A tryptophan near the C-terminus, at the end of a run of hydrophobic strand residues, was the landmark of this site on a recombinase family protein from Eubacteriales. The design set against it was an 81-residue helical minibinder.

Target sequence: MRDKKRCWLYGRVASPDKRALENQMNYLRSFAEKYQLNVVGESQDEASGLTLDRPGLNDFLEAVRQGRADTLLTKDLTRLGRDTMQTAAWITQLNTSGVGVFSVTDLIFWGL

Starting binder: MLEFAERLLRELEKVWLTDDPSFKRHMRLLMEEGGYSEHAAFIAADVALHATPEQQERVRELLRVFIEVLRKRRAAREASQ

In silico complex, binder last:
Amino acid sequence: MRDKKRCWLYGRVASPDKRALENQMNYLRSFAEKYQLNVVGESQDEASGLTLDRPGLNDFLEAVRQGRADTLLTKDLTRLGRDTMQTAAWITQLNTSGVGVFSVTDLIFWGL
Amino acid sequence: MLEFAERLLRELEKVWLTDDPSFKRHMRLLMEEGGYSEHAAFIAADVALHATPEQQERVRELLRVFIEVLRKRRAAREASQ
């Protein structure tokens, strides 16, 4: 591995709940500090997990396209999507492009 | 990836020795064999050392889902040849 991972922090709540969302983001920031992860950006959504097309995730994907990010950090997979199979397929597709997904409480560490 | 995921599941279906430093070392080495960086392997092993029984079972369930996804992708690729 030649380069340090460029991590993007992502949180989501299904309904407006600023406190829960801030708690998620603080959790991720503390985790990144503990393990000295290179944080290059953050985004968040107050949106349904029924699709993976939403502003905060699209911000991450754009940063990936621009070469600014290569790894997504999220608290658990349900932050990404409600459908586990759909979410896993999305992650697997990202991995084929060299993009990692780190789901902390699920201990998912896909991507080098 | 599929072969590593299958091996990882077999190891994780064994008893997790969350109070045992040798378990942490075993997990770190297993992740490195799967192509993870030393830093990523260290993080994974450290987090796994403190996993609750509920987290452990969730990891197994999710890994089975990823294995199914990977198997389907391989089968689809082979069918298109």
């Amino acid at each position: 591995m030649r380069d340090k991972k460029r991590c993007w922090l992502y949180g989501r709540v299904a309904s407006p709940d600023k406190r829960a969302l801030e708690n998620q983001m603080n959790y991720l920031r503390s985790f990144a500090e503990k393990y000295q992860l290179n944080v290059v950006g953050e985004s968040q959504d107050e949106a349904s997990g029924l699709t993976l097309d939403r502003p905060g995730l699209n911000d991450f994907l754009e940063a990936v396209r621009q070469g600014r990010a290569d790894t997504l950090l999220t608290k658990d997979l349900t932050r990404l999507g409600r459908d586990t199979m759909q979410t896993a397929a999305w992650i697997t597709q990202l991995n084929t492009s060299g993009v990692g997904v780190f789901s902390v409480t699920d201990l998912i560490f896909w991507g080098l | 990836m599929l072969e590593f995921a299958e091996r990882l599941l077999r190891e994780l279906e064994k008893v997790w020795l969350t109070d045992d430093p040798s378990f942490k070392r075993h997990m770190r080495l297993l992740m490195e064999e799967g192509g993870y960086s030393e830093h990523a392997a260290f993080i994974a092993a450290d987090v796994a050392l403190h996993a609750t029984p509920e987290q452990q079972e969730r990891v197994r369930e999710l890994l089975r889902v990823f294995i199914e996804v990977l198997r389907k992708r391989r089968a689809a690729r082979e069918a298109s040849q």

The structures and binding effects described here, however plausible, were computed and not measured.

At the start, binder helix 3 lay against target F31, Y35 and F109, while helix 4 ran from target D106 across to M85 and T92. The tryptophan, target W110, was met by binder M1, Y36, L63 and F66. Each mutant was built on, and compared with, the parent sequence, meaning the best design up to that point.

The binder with F42Y/I43K/K72F was predicted to be a far weaker hit than the parent sequence, and no reliable complex emerged. In helix 3, F42 had rested on target Y35 and I43 had nestled among target F31, Y35, F102 and F109, whereas K72 in helix 4 only grazed target M85. Placing a charge among aromatic rings was the likeliest problem, although I43K was not tested alone.

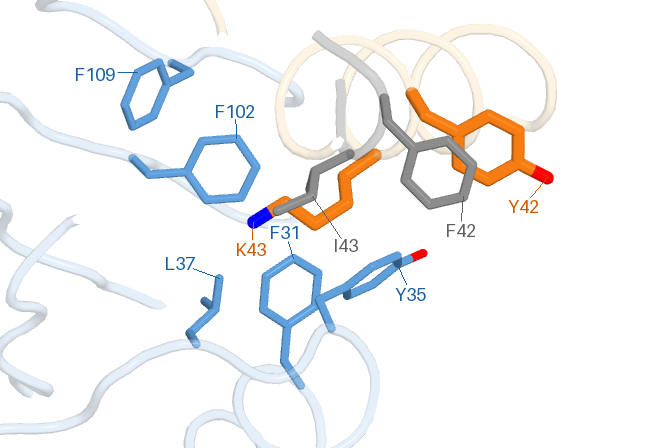
Binder I43K and F42Y near target F31, Y35, F102 and F109, with old side chains gray, new ones orange and target residues blue. Only one of the repeated predictions is pictured each time, with dashes for its possible hydrogen bonds; the discussion ignores those that don't recur across predictions.

As far as predicted binding went, V65D was detrimental. This helix 4 valine had touched target T84 and M85, and the aspartate kept only T84. Binder L62 also lost target I108, and binder V69 lost target T92. A carboxylate is costly to strip of water and probably made a poor partner for the methionine.

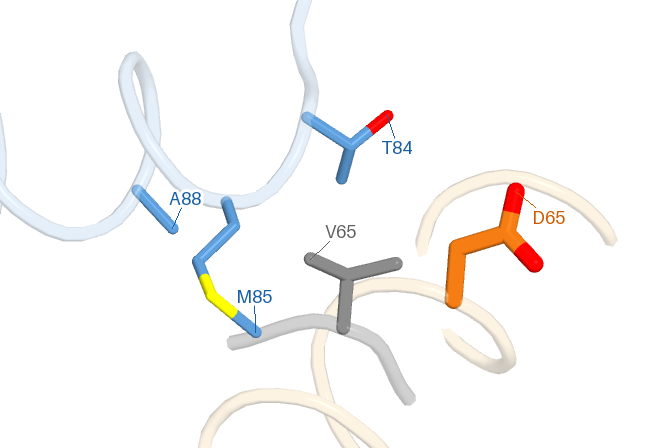
Binder V65D beside target T84, M85 and A88.

The next mutant carried F4M/D46E/V65F. The computed outcome was a steep decline, with no dependable pose. F4 in helix 1 had brushed target W110, and D46 in helix 3 had hydrogen-bonded to target Y35. A longer acid could have misplaced that bond, and a ring at 65 could have crowded target T84 and M85, but these effects could not be separated.

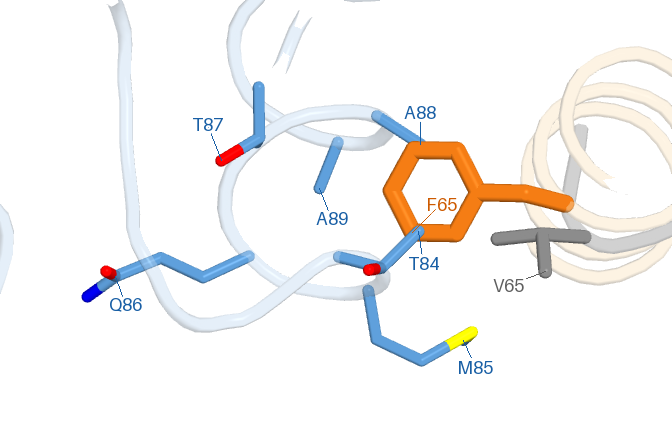
Binder V65F laid onto the earlier design's pose, near target T84, M85 and A88.

H39M/A48M/V69A gave a much weaker predicted hit. In helix 3, methionine at 39 exchanged a hydrogen bond to the backbone of target Y35 for contacts with target K4, K5 and L37, while position 48 stayed marginal to target L107. In helix 4, V69 had spanned target M85, A88, A89 and T92, but alanine reached only A88. Binder L70 took over from R73 against target T92. Both the lost bond and the thinner packing may have contributed.

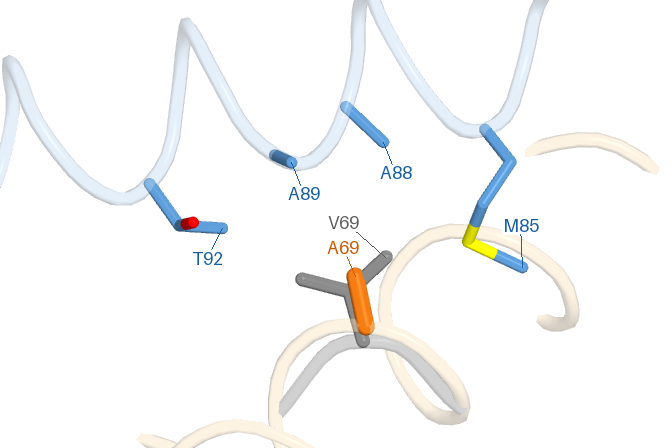
Binder V69A facing target M85, A88, A89 and T92.

For modelled binding, V65W was severely detrimental, and the binder could not be placed with confidence. Valine had fitted against target T84 and M85. Since this substitution came alone, it suggested that there was too little room between the two helices for an indole.

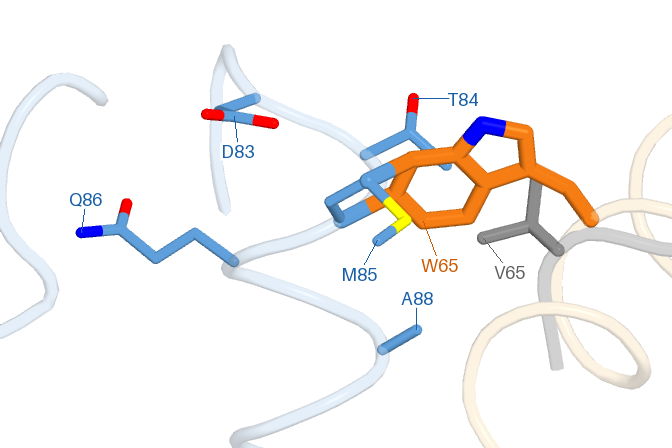
Binder V65W near target T84, M85 and A88.

H39Y/D46Y/R73H brought a large predicted decline and left the binding mode unresolved. Binder H39 and D46 had hydrogen-bonded to target Y35, the histidine through the target's backbone, and R73 had leaned on target T92. Tyrosines would struggle to reproduce the geometry of those shorter polar groups, though no single substitution could be blamed.

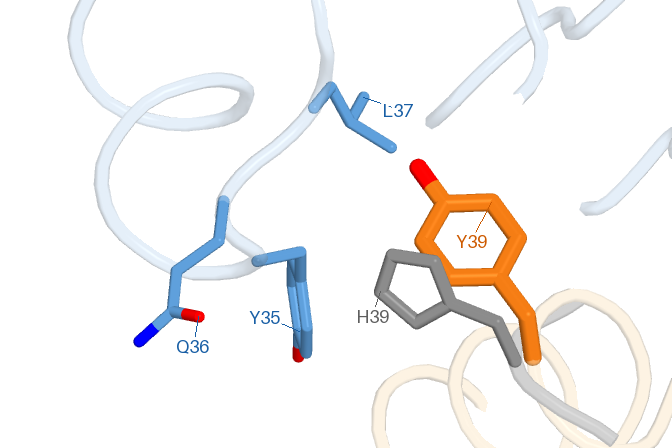
Binder H39Y laid onto the earlier design's pose, beside target Y35, Q36 and L37.

The binder with A48E/F66S/E68R was modelled as a far weaker hit, again without a trustworthy pose. F66 in helix 4 had filled a hydrophobic pocket lined by target L77, A88, I91, I108 and W110, which serine would leave largely empty. That seemed the most probable cause, but the mutant also put an acid near target L107 and reversed the charge of a residue touching target M85.

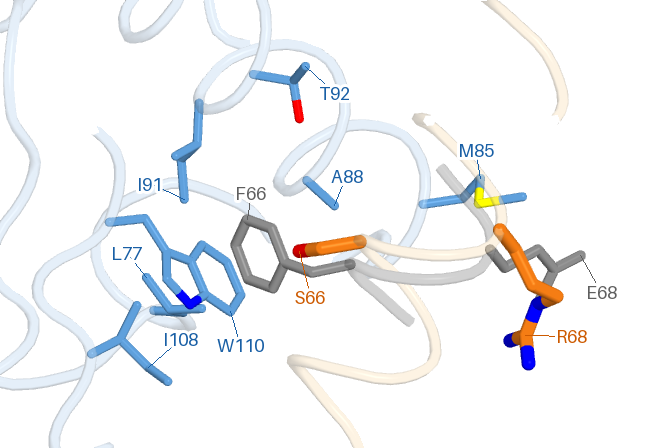
Binder F66S and E68R with target L77, M85, A88, I91, I108 and W110.

In predicted binding terms, V59H/R73E/R77E, all in helix 4, was beneficial. V59 had simply touched target L107. Histidine kept that contact and added hydrogen bonds to the backbone of target D106 and L107, polar groups that a valine side chain cannot satisfy. E73 hydrogen-bonded to target T92 and Q93, while position 77 had no lasting contact before or after. Binder V47 also reached target F109, and binder F66 and L70 reached target T92. The new bonds were a plausible source of the gain, and all three substitutions were carried into the parent sequence.

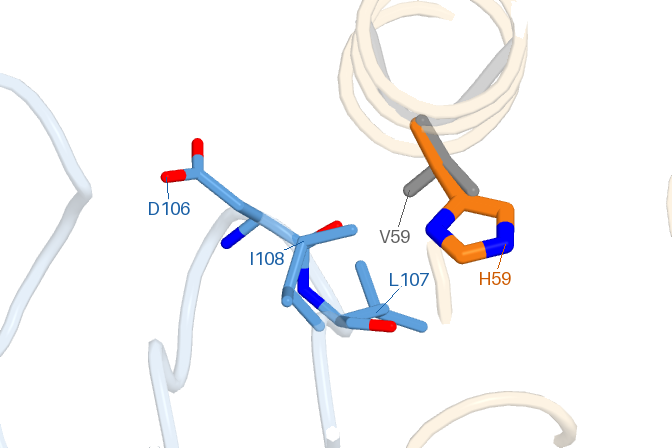
Binder V59H beside target D106, L107 and I108.

A5E/S37R/L62Y was then introduced, and the computed result was a sharp decline. Glutamate at 5 in helix 1 gave up alanine's contact with target W110. Arginine at loop position 37 lost a backbone-to-backbone hydrogen bond with target L112 and only skimmed target R2. Tyrosine at 62 in helix 4 kept target L77 and D106 but traded I108 for T84. Binder M1, E68 and E73 lost their holds on target W110, M85 and T92, respectively, suggesting a widespread disturbance.

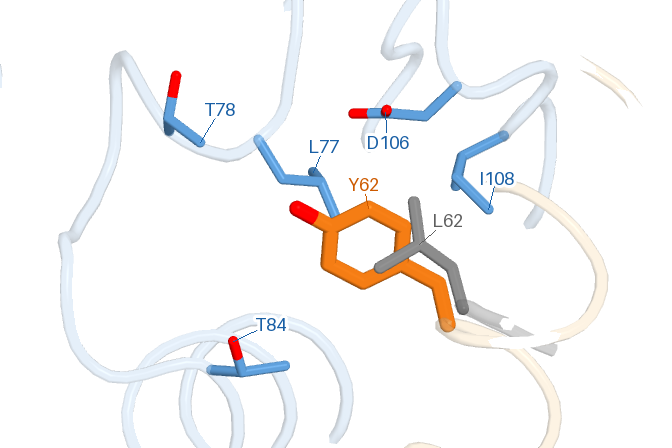
Binder L62Y among target L77, T84, D106 and I108.

Y36P made a far weaker predicted hit, for which no convincing complex was found. From the loop before helix 3, the tyrosine had hydrogen-bonded to the backbone of target F109 and lain against F109 and target L112. Proline lacks both the aromatic ring and the hydroxyl, and it may also have distorted the loop.

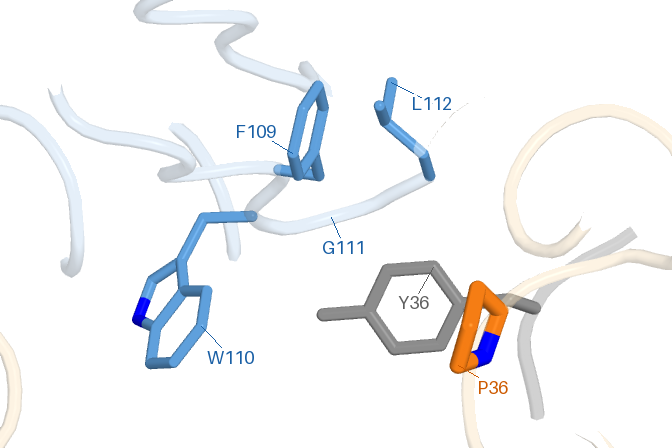
Binder Y36P laid onto the earlier design's pose, near target F109, W110 and L112.

As for expected binding, M1F was about neutral. The N-terminal residue met target W110 as either methionine or phenylalanine, so either hydrophobic group apparently served. New contacts from binder L8 to target W110 and binder I43 to target F109 brought no clear advantage, and the parent sequence kept M1.

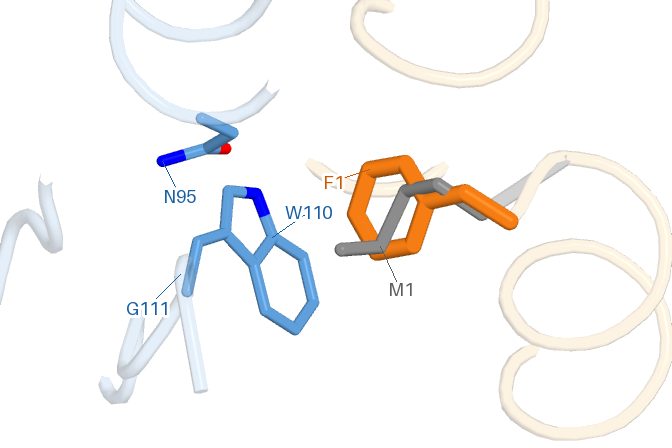
Binder M1F near target N95, W110 and G111.

With Y36K/S37Q/V65I, the predicted outcome was a large decline. Lysine at 36 made no persistent target contact, forfeiting the tyrosine's packing and hydrogen bond. Q37 touched target K5 in place of the backbone bond to target L112, and binder I43 picked up target L37. Isoleucine at 65 retained target T84 and M85, which pointed to the loop as the more likely source of trouble.

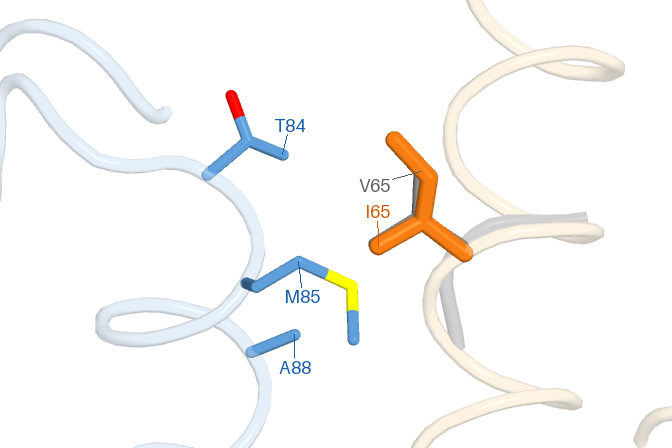
Binder V65I beside target T84, M85 and A88.

The binder with P53E was a stronger predicted hit and became the parent sequence. Neither residue at this position, at the start of helix 4, made steady contact with the target. Binder L8 gained target W110, but it had done so with M1F too, without benefit, so the contacts did not explain the result. An indirect effect was possible, since glutamate is well suited to the first turn of a helix.

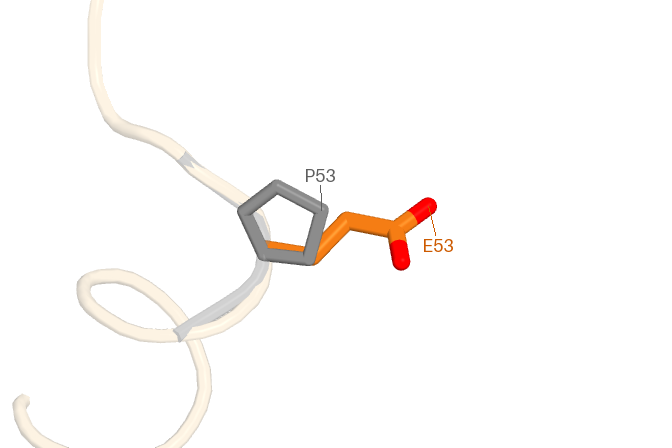
Binder P53E, with no target residue close enough to be drawn.

For computed binding, Y36K/A51S/V65I was strongly detrimental. K36 reached target L112 but lost both the packing and the hydrogen bond at target F109. Loop residue S51 still touched target L107, and I65 still met target T84 and M85. Binder V47 lost target L107, while binder Q55 gained it and binder M31 and H59 reached target W110. Loss of the tyrosine was again the leading suspect, although V65I accompanied Y36K both times.

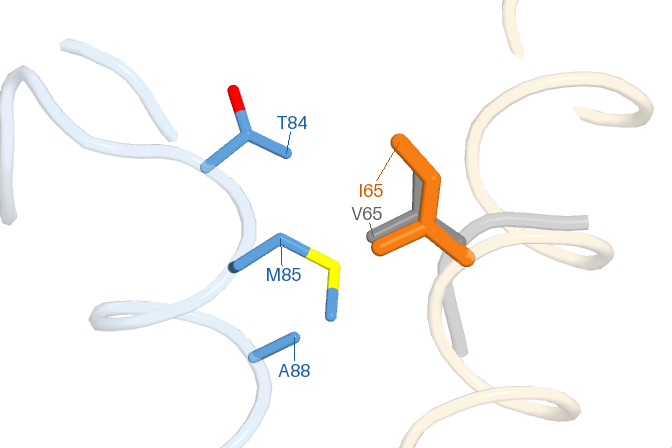
Binder V65I with target T84, M85 and A88.

E73R restored the original residue in helix 4, with essentially no change in predicted binding. Glutamate's hydrogen bond to target T92 gave way to one from arginine to target Q93, and binder V69 regained target T92. This polar edge seemed to accept either charge, which hinted that R73E had mattered little in the earlier gain. E73 was retained.

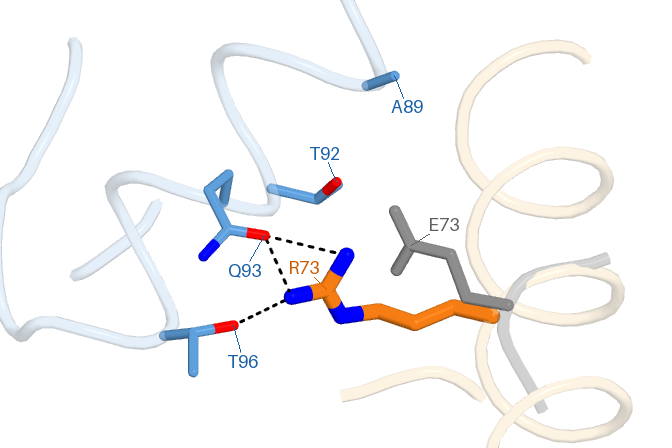
Binder E73R near target A89, T92, Q93 and T96.

Y36H/R58S/E73Q was computed to be a much weaker hit. Histidine at 36 made only glancing contact with target F109 through L112 and lacked the tyrosine's hydrogen bond. Serine at 58 in helix 4 could not replace arginine's salt bridge with target D106, and binder L8 lost target W110. Q73 preserved the bond to target T92, so the other two substitutions were the likelier causes.

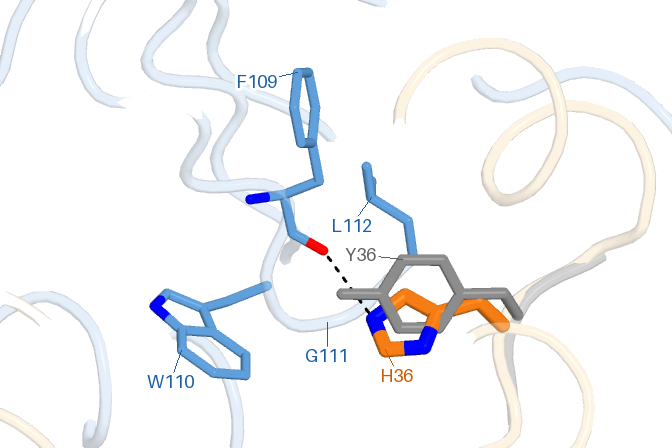
Binder Y36H beside target F109, W110, G111 and L112.

As far as predicted binding went, A40Y was detrimental. This helix 3 alanine had sat against target L112. Tyrosine kept that contact, reached target K5 and F102, and hydrogen-bonded to the K5 backbone, while binder L8 lost target W110. The added contacts did not account for a decline, though the ring's bulk may have shifted the fit.

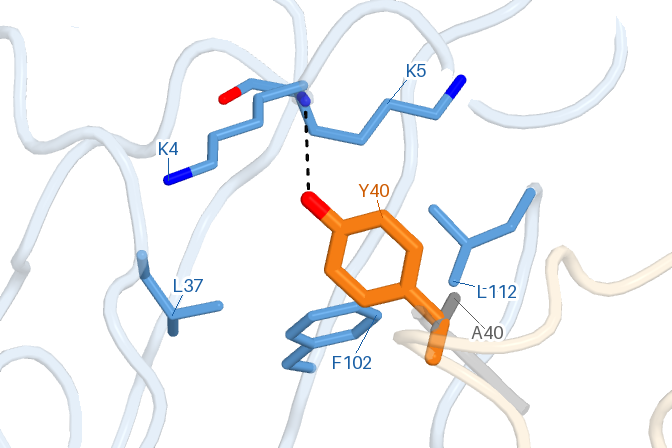
Binder A40Y among target K5, F102 and L112.

The best design overall was P53E/V59H/R73E/R77E, predicted to bind far better than the starting binder and with a confidently modelled interface.

Final binder: MLEFAERLLRELEKVWLTDDPSFKRHMRLLMEEGGYSEHAAFIAADVALHATEEQQERHRELLRVFIEVLRKERAAEEASQ

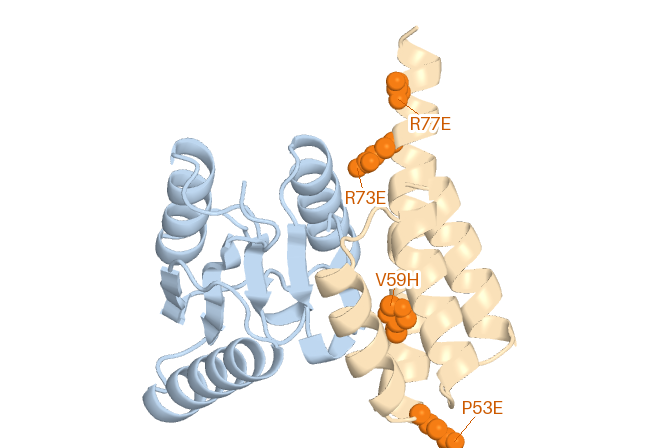
The final complex, with the target pale blue, the binder pale orange and the side chains that differ from the start shown as orange spheres.

Taken together, the predictions favored a closely fitted hydrophobic interface with well-placed polar contacts. The clearest single-substitution evidence supported tyrosine at binder 36, against target F109 and L112, and a compact nonpolar residue at 65, against target T84 and M85. Combined mutants were consistent with a need for a large hydrophobic group at 66, in the pocket beside target W110, and for aliphatic side chains at 43, 47, 62 and 69. The favored polar set comprised binder H39 and D46 at target Y35, R58 at target D106, and H59 at the backbone of target D106 and L107. Glutamate was preferred to proline at 53, while positions 1 and 73 allowed some freedom. The predictions argued against proline at 36, aspartate or tryptophan at 65, and tyrosine at 40, and more tentatively against shrinking the core side chains or introducing charge among the target's aromatic rings.